Target: a CMP/dCMP-type deaminase domain-containing protein from rosids, possibly a single domain of it.

Target sequence: MEHDAAAISANAVEDRDHKFLAIAVEESYKGVECGDGYPYGAVIVRNDEVIVSSHNMVLRNKDSSAHAEMIAIREASQKLDQIELPECEIYASCEPCPMCFGAIHFSKIKRLVYGAKAEAAGSIGFSSFIGDAWKDAGFPKLEIKKIDDSGAEQVFEKTKDKFK

Starting nanobody (VHH), numbered sequentially along the chain: QVQLQESGGGLVQAGGSLRLSCAASGSVSSIIFTGWYRQAPGKQRELLASINSYGYIRYADSVKDRFTISRDNAKNTVYLQINSLKPEDTAVYYCNSVTYATSSTVGDYWGQGTQVTVSS

The two are predicted to dock like this:
């Protein structure tokens, strides 16, 4: 009984995480398709409700810091009328860069789930140099989870011809 | 706004097959994710299979050898083929879709469900 209940609860969390991560992956495709930016998406969730979904806008905004996570955090703070987001989780199609990890930290977001490791961006010419930097920076209150079977890593291969 | 209608359930003998359909209407171009769930009496709802707008398919381990999800975009319908049915597959089967809504928000929609009953 207790063991079965714990397993059911873990499956429910896994299922919801896949659902929310799928939204972030879809945002990464949408951003490329519409010309807004590179193939990165992010979703901020509070109490199982999506607050915002966003994608990279570096190209549209001519702003090298307009990463999906940065846009999502800014928009979530505006929508919730809050400086900090301690009730929120963030889902990123790809492992955040050090800038975005810093923003997640300062916003007090309690949990990060991501799909693709940073090395997957090599298909569009990006360096994987910054992919593991967050592990050494010490974000002790941030729970971090990677989901391997989301299809997020395929995004870079499927969009690479847009970035030659 | 999206509305979902399941069909294809019914009574089937053990070992049999059914094809469940989830027909979507309304703002169907905004659908990001469609999943098939089931719920037996007294149990929690469980995700069986899902398909994303970019074509990525995922199955629960318990059903991946017997169930197949597919999509017909022309009909705005997602199917769940359920084969080699067992009495423990008896449940109400639901489809769920997640959509874009205005201003970077999403909608989360459920159908009414279709009963599947497997007799031994």
């Amino acid at each position: 009984m207790e063991h079965d209940a714990a397993a059911i609860s873990a499956n429910a969390v896994e299922d919801r995480d896949h659902k929310f991560l799928a939204i972030a992956v879809e945002e990464s495709y949408k951003g490329v398709e519409c010309g807004d930016g590179y193939p990165y998406g992010a979703v901020i969730v509070r109490n199982d409700e999506v607050i915002v979904s966003s994608h990279n806008m570096v190209l549209r905004n001519k702003d090298s810091s307009a990463h999906a996570e940065m846009i999502a955090i800014r928009e979530a703070s505006q929508k919730l009328d809050q400086i900090e987001l301690p009730e929120c989780e963030i889902y990123a199609s790809c492992e955040p860069c050090p800038m975005c990890f810093g923003a997640i930290h300062f916003s007090k977001i309690k949990r990060l789930v991501y799909g693709a490791k940073a090395e997957a961006a090599g298909s569009i010419g990006f360096s994987s140099f910054i992919g593991d930097a967050w592990k050494d920076a010490g974000f002790p209150k941030l729970e971090i989870k990677k989901i391997d079977d989301s299809g997020a890593e395929q995004v870079f291969e499927k969009t690479k011809d847009k970035f030659k | 706004q999206v509305q979902l209608q399941e069909s294809g359930g019914g009574l089937v003998q053990a070992g049999g097959s059914l094809r469940l359909s989830c027909a979507a209407s309304g703002s169907v171009s905004s659908i990001i994710f469609t999943g098939w769930y089931r719920q037996a009496p007294g149990k929690q709802r469980e995700l069986l299979a899902s398909i994303n707008s970019y074509g990525y398919i995922r199955y629960a381990d318990s059903v991946k050898d017997r169930f197949t999800i597919s999509r017909d975009n022309a009909k705005n319908t997602v199917y769940l083929q359920i084969n080699s049915l067992k009495p423990e597959d008896t449940a109400v089967y639901y489809c769920n879709s997640v959509t874009y809504a205005t201003s970077s928000t999403v909608g989360d929609y459920w159908g009414q469900g279709t009963q599947v009953t497997v007799s031994s």

All structures and effects described here come from computational prediction, and none has been confirmed by experiment.

## Variant 1: position 58

The edit R to K at position 58, in CDR2, is predicted to be strongly deleterious. In the starting design, R58 hydrogen-bonds to target H18, lies against H18 and D149, and forms a salt bridge with D149. With lysine, the nanobody can no longer be placed reliably on the target. Since the positive charge is retained, the likely loss is arginine's flat guanidinium group, which can donate hydrogen bonds in several directions. R58 stays.

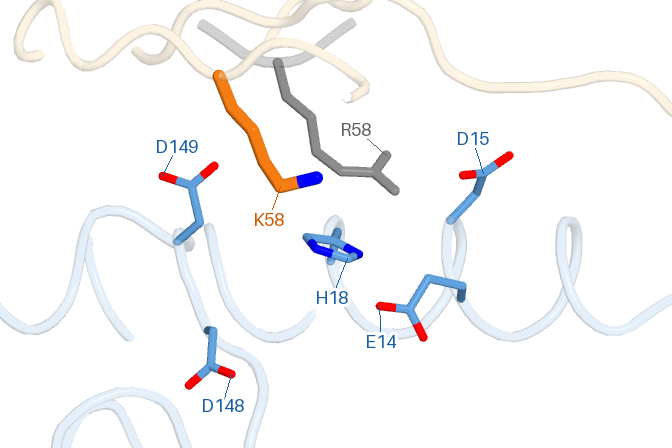
R to K at position 58 near target H18 and D149, with the old side chain in gray, the new one in orange and target residues in blue. Only one of the repeated predictions is pictured each time, with dashes for its possible hydrogen bonds; the text counts only contacts that most of the models share.

## Variant 2: position 58

With R to S at position 58, the modelled interface deteriorates sharply. The arginine's contacts with target H18 and D149 again give way to an uncertain pose. Serine is uncharged and probably too short to bridge these residues. Together, the two substitutions suggest that the site needs arginine's reach and shape, and the starting design remains the best so far.

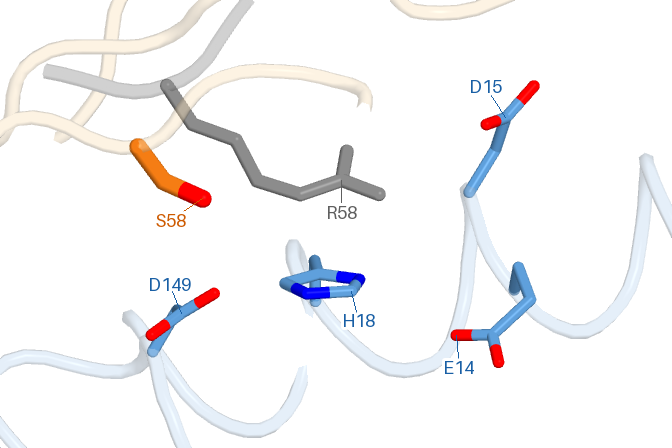
R to S at position 58, with target E14, D15, H18 and D149.

## Variant 3: position 103

S to P at position 103, in CDR3, is favored by the calculation. The serine only grazes target K79, whereas the proline hydrogen-bonds through its backbone to K30, on a target helix. Proline restricts backbone rotation, so it may hold the loop in a shape that presents a carbonyl to the lysine. P103 is carried forward.

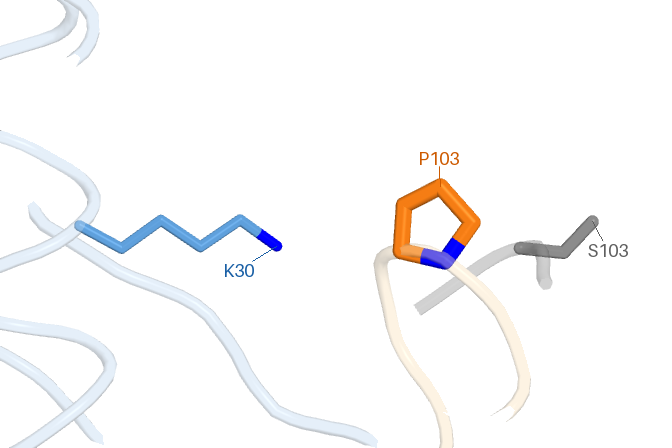
S to P at position 103 beside target K30, with the old binder superimposed on the new pose.

## Variant 4: position 56

Y to H at position 56, in CDR2, is expected to enhance affinity relative to the best design so far. The tyrosine rests against the target loop formed by D149, S150 and G151 and hydrogen-bonds to the backbone of D149. Histidine preserves these interactions and adds a hydrogen bond to the D149 side chain. Its compact ring, able to donate and accept hydrogen bonds, plausibly suits this polar loop better.

The gain comes despite losses elsewhere: binder Q44 leaves target I8, binder L47 loses a backbone hydrogen bond to target D15, and binder R58 gives up its salt bridge with D149. That salt bridge therefore seems to be only part of what the arginine offers. H56 is retained.

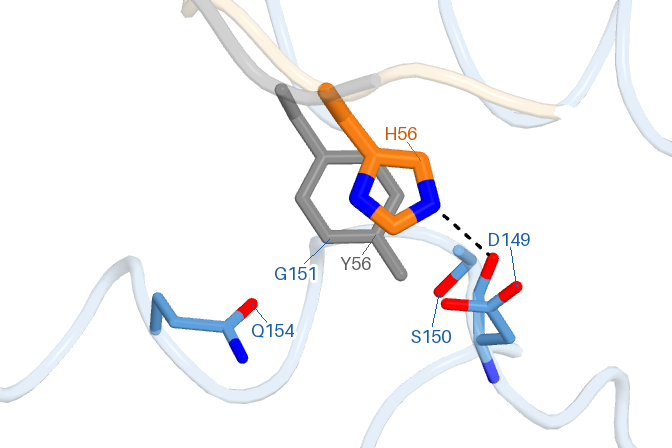
Y to H at position 56, with target D149, S150, G151 and Q154.

## Variant 5: position 33

The calculation strongly disfavors F to D at position 33, in CDR1. The phenylalanine lies against target K19, and with aspartate no dependable pose emerges. An acid beside a lysine might look attractive, but much of a lysine side chain is hydrocarbon, and its amino group here already has partners in binder N96 and D108. Aspartate probably removes useful nonpolar cover and brings a charge that is costly to bury. The edit is dropped.

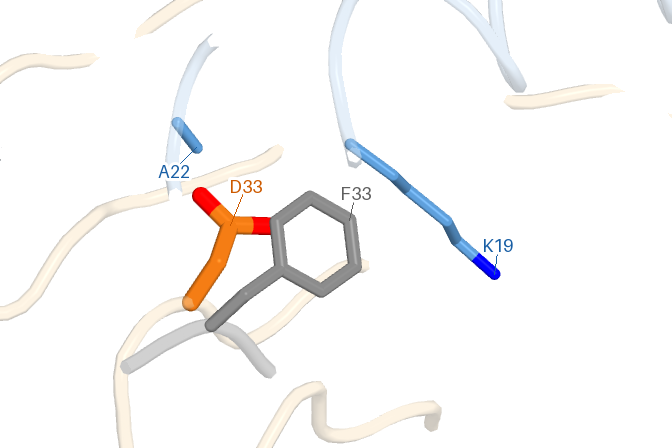
F to D at position 33, with target K19 and A22.

## Variant 6: position 33

The modelled interface improves with F to L at position 33. Leucine keeps the contact with target K19 and also reaches A22, one helical turn away. A smaller, branched hydrophobic side chain appears to fit this surface more closely than an aromatic ring.

The surroundings shift too. In the binder's framework, Y37 now touches and hydrogen-bonds to target D15, L47 loses contact with D15, and Q44 returns to target I8. Binder Y54 loses its contact with target V25 and its hydrogen bond to the S150 backbone. The benefit may partly reflect this resettling. L33 joins P103 and H56 in the best design so far.

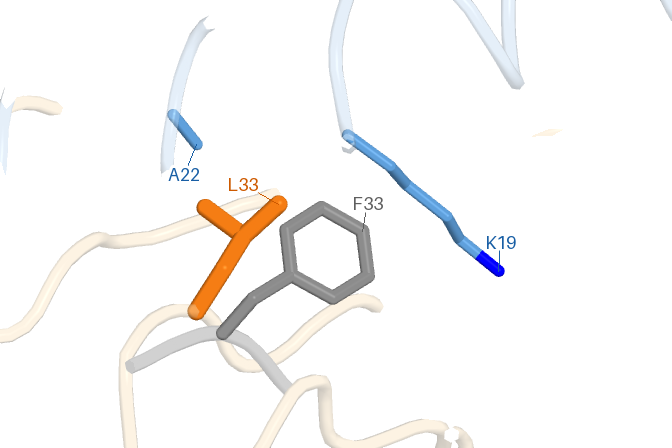
F to L at position 33, with target K19 and A22.

## Variant 7: position 96

N to Y at position 96, at the base of CDR3, is expected to reduce affinity. Both residues hydrogen-bond to target K19, but with tyrosine, binder L33 loses its hold on target K19 and A22, and binder Y37 loses its hydrogen bond to target D15. Other contacts appear without compensating: binder L47 meets target D15, binder P103 regains a backbone hydrogen bond to target K30 that had lapsed, and binder S104 pairs backbone to backbone with target S53. The larger ring probably disturbs the close fit around K19. N96 is kept.

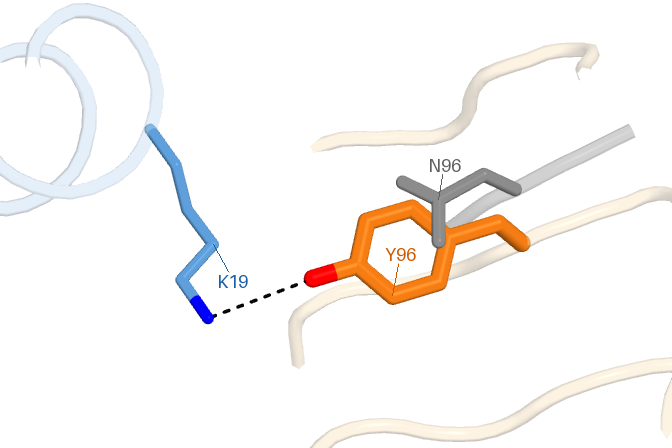
N to Y at position 96, with target K19.

## Variant 8: position 104

S to N at position 104, in CDR3, is predicted to be neutral. The serine makes only marginal contact with I51, on a target strand, and the asparagine has no persistent partner. Exchanging small polar residues at the rim of the interface seems to matter little, and S104 remains.

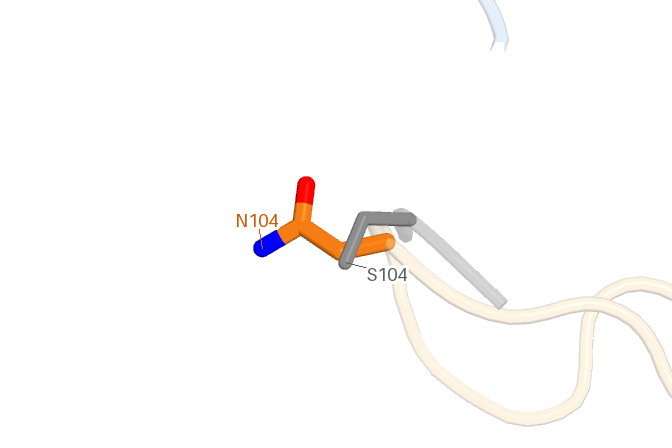
S to N at position 104, with no target residue near enough to be drawn.

## Variant 9: position 56

H to E at position 56 is expected to reduce affinity substantially. In the best design so far, H56 lies along target D149, S150 and G151, hydrogen-bonding to the backbones of D149 and G151 and the side chains of D149 and Q154. Glutamate loses all these hydrogen bonds, touching G151 and Q154 and forming a salt bridge with target K158 instead. A carboxylate cannot ordinarily donate hydrogen bonds, as tyrosine and histidine can, and is probably repelled by D149. The new ion pair does not make up the difference, so H56 stays.

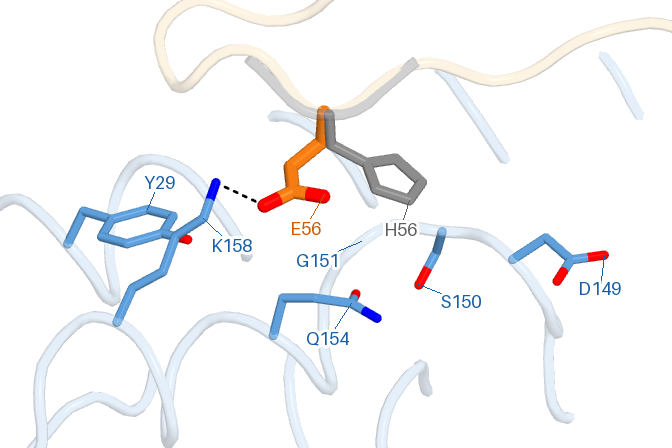
H to E at position 56, with the target D149–G151 loop, Q154 and K158.

## Variant 10: position 52

N to T at position 52, in CDR2, leaves the predicted affinity essentially unchanged. The asparagine brushes target V25, and the threonine brushes target A22. Nearby, binder Y54 trades its contact and hydrogen bond with target E33 for contacts with V25 and E26. Position 52 seems to contribute little directly, and its neighbor's exchange may simply balance out. The edit is not adopted.

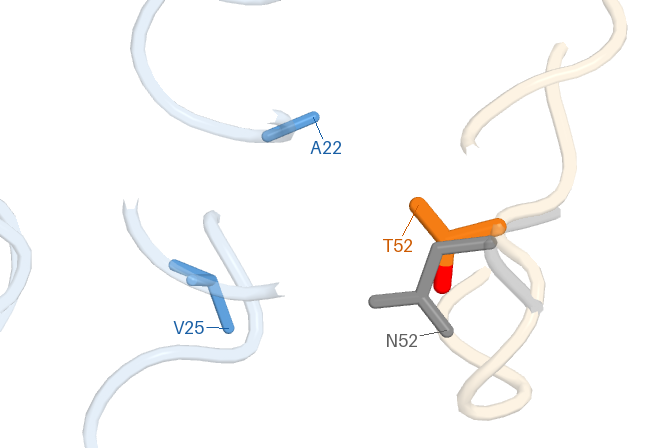
N to T at position 52, with target A22 and V25.

## Variant 11: position 32

A large deleterious effect is predicted for I to F at position 32, in CDR1. The isoleucine nestles against A22, I23 and E26 on the target helix, whereas the phenylalanine variant cannot be positioned with any certainty. Both residues are hydrophobic, which points to shape as the cause: the longer, rigid ring probably cannot fit where the branched side chain does. I32 is retained.

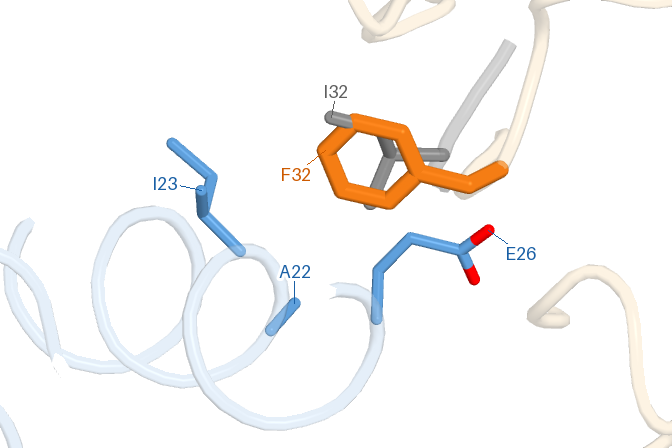
I to F at position 32, with target A22, I23 and E26.

## Variant 12: position 28

V to T at position 28, in CDR1, is disfavored by the calculation. Neither residue maintains contact with the target, so the contacts do not explain the result. An indirect effect on the loop's shape is possible but unproven. V28 stays.

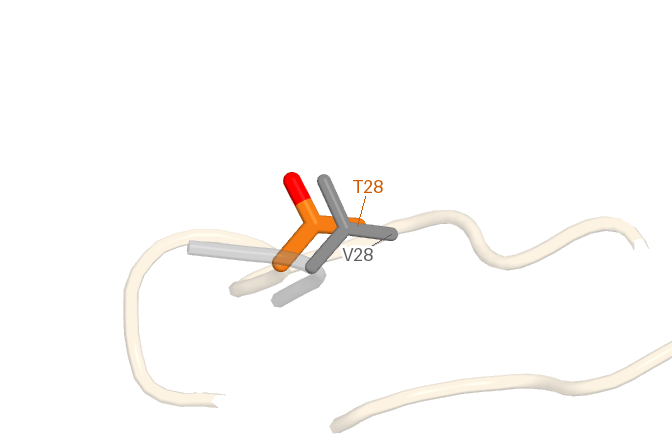
V to T at position 28, with no target residue within drawing range.

## Variant 13: position 101

The calculation is indifferent to A to L at position 101, in CDR3. Neither side chain engages the target consistently, although binder Y54 picks up a contact with target E26. Extra hydrophobic bulk presumably offers little where it has no surface to meet. A101 is kept.

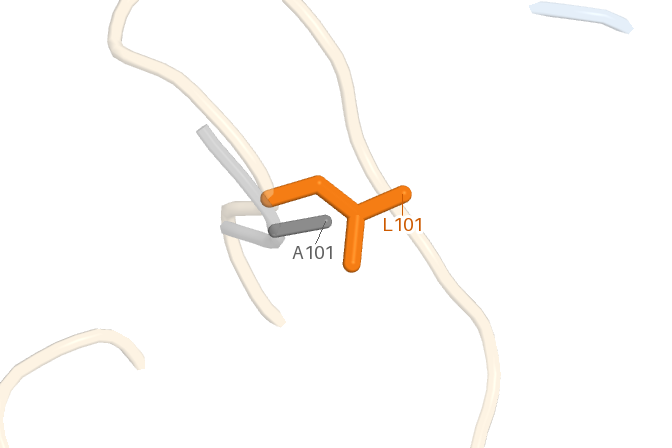
A to L at position 101, with no target residue close enough to appear.

## Variant 14: position 54

For Y to M at position 54, in CDR2, the modelled interface neither improves nor deteriorates appreciably. The tyrosine contacts target Y29 and E33, hydrogen-bonding to E33 and, through its own backbone, to K158. Methionine forgoes these hydrogen bonds and settles against target V25, Y29, V155 and K158, while binder Y100 loses contact with target K30. Added nonpolar contact seems to offset the lost polar interactions. Y54 remains.

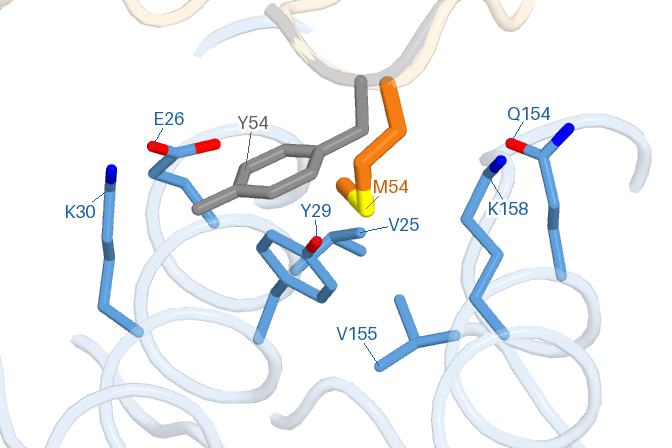
Y to M at position 54, with target residues including V25, Y29, V155 and K158.

## Variant 15: position 54

Y to F at position 54 is also predicted to be neutral. Without the hydroxyl, the residue gives up tyrosine's contacts with target Y29 and E33 and its backbone hydrogen bond to K158, and rests against V25, V155 and K158. As with methionine, the result suggests that a large side chain can serve equally well by reaching toward E33 or by covering the nearby valines. The edit is not carried forward.

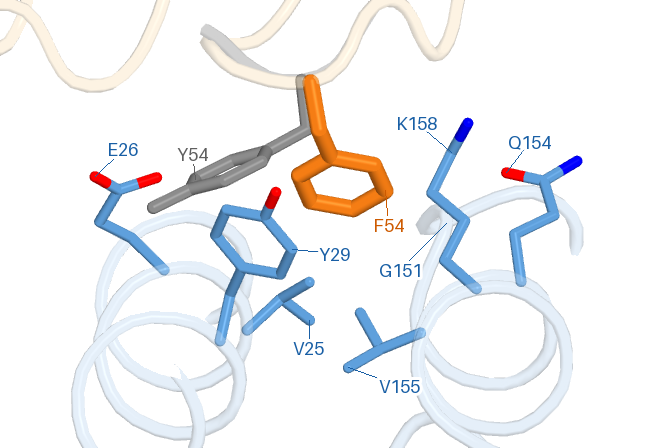
Y to F at position 54, with target residues including V25, Y29, V155 and K158.

## Final design

The best design overall is variant 6, which combines S to P at position 103, Y to H at position 56 and F to L at position 33. Its interface is predicted with confidence and is greatly favored over that of the starting design.

Final sequence: QVQLQESGGGLVQAGGSLRLSCAASGSVSSIILTGWYRQAPGKQRELLASINSYGHIRYADSVKDRFTISRDNAKNTVYLQINSLKPEDTAVYYCNSVTYATPSTVGDYWGQGTQVTVSS

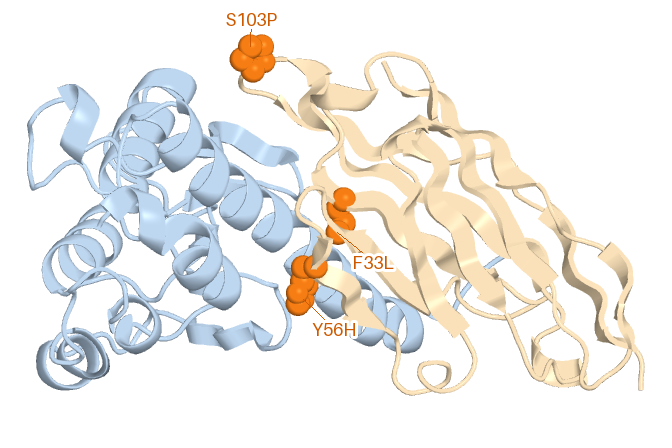
The final complex, with the target in pale blue, the binder in pale orange and side chains that differ from the start as orange spheres.

## What the predictions favor

The predictions favor a binder that fits closely along the target helix running from D15 to E33 while gripping the D149–G151 loop. On the helix, they favor branched aliphatic side chains at binder positions 32 and 33, with isoleucine and leucine together covering target K19, A22, I23 and E26. Target K19 also takes a hydrogen bond from the compact binder N96 and a salt bridge from binder D108. At the loop, they favor histidine as a hydrogen-bonding ring at position 56, and arginine at position 58 to span target H18 and D149.

Several other binder residues support the modelled interface, though their roles are untested by edits. Y37 hydrogen-bonds to target D15, S53 to E26 and Y100 to E27, while Q44 meets target I8, and V98 and V106 cover target I23. Proline is preferred at position 103, perhaps for loop shape, since its bond to target K30 does not persist in the final model. Position 54 accepts tyrosine, methionine or phenylalanine, and positions 52, 101 and 104 tolerate the substitutions tried without gain.

The calculation argues against replacing R58, even with lysine, against acidic residues at positions 33 and 56, and against bulky aromatic rings at positions 32 and 96. It also disfavors threonine at position 28, a reminder that a residue need not touch the target to affect the prediction.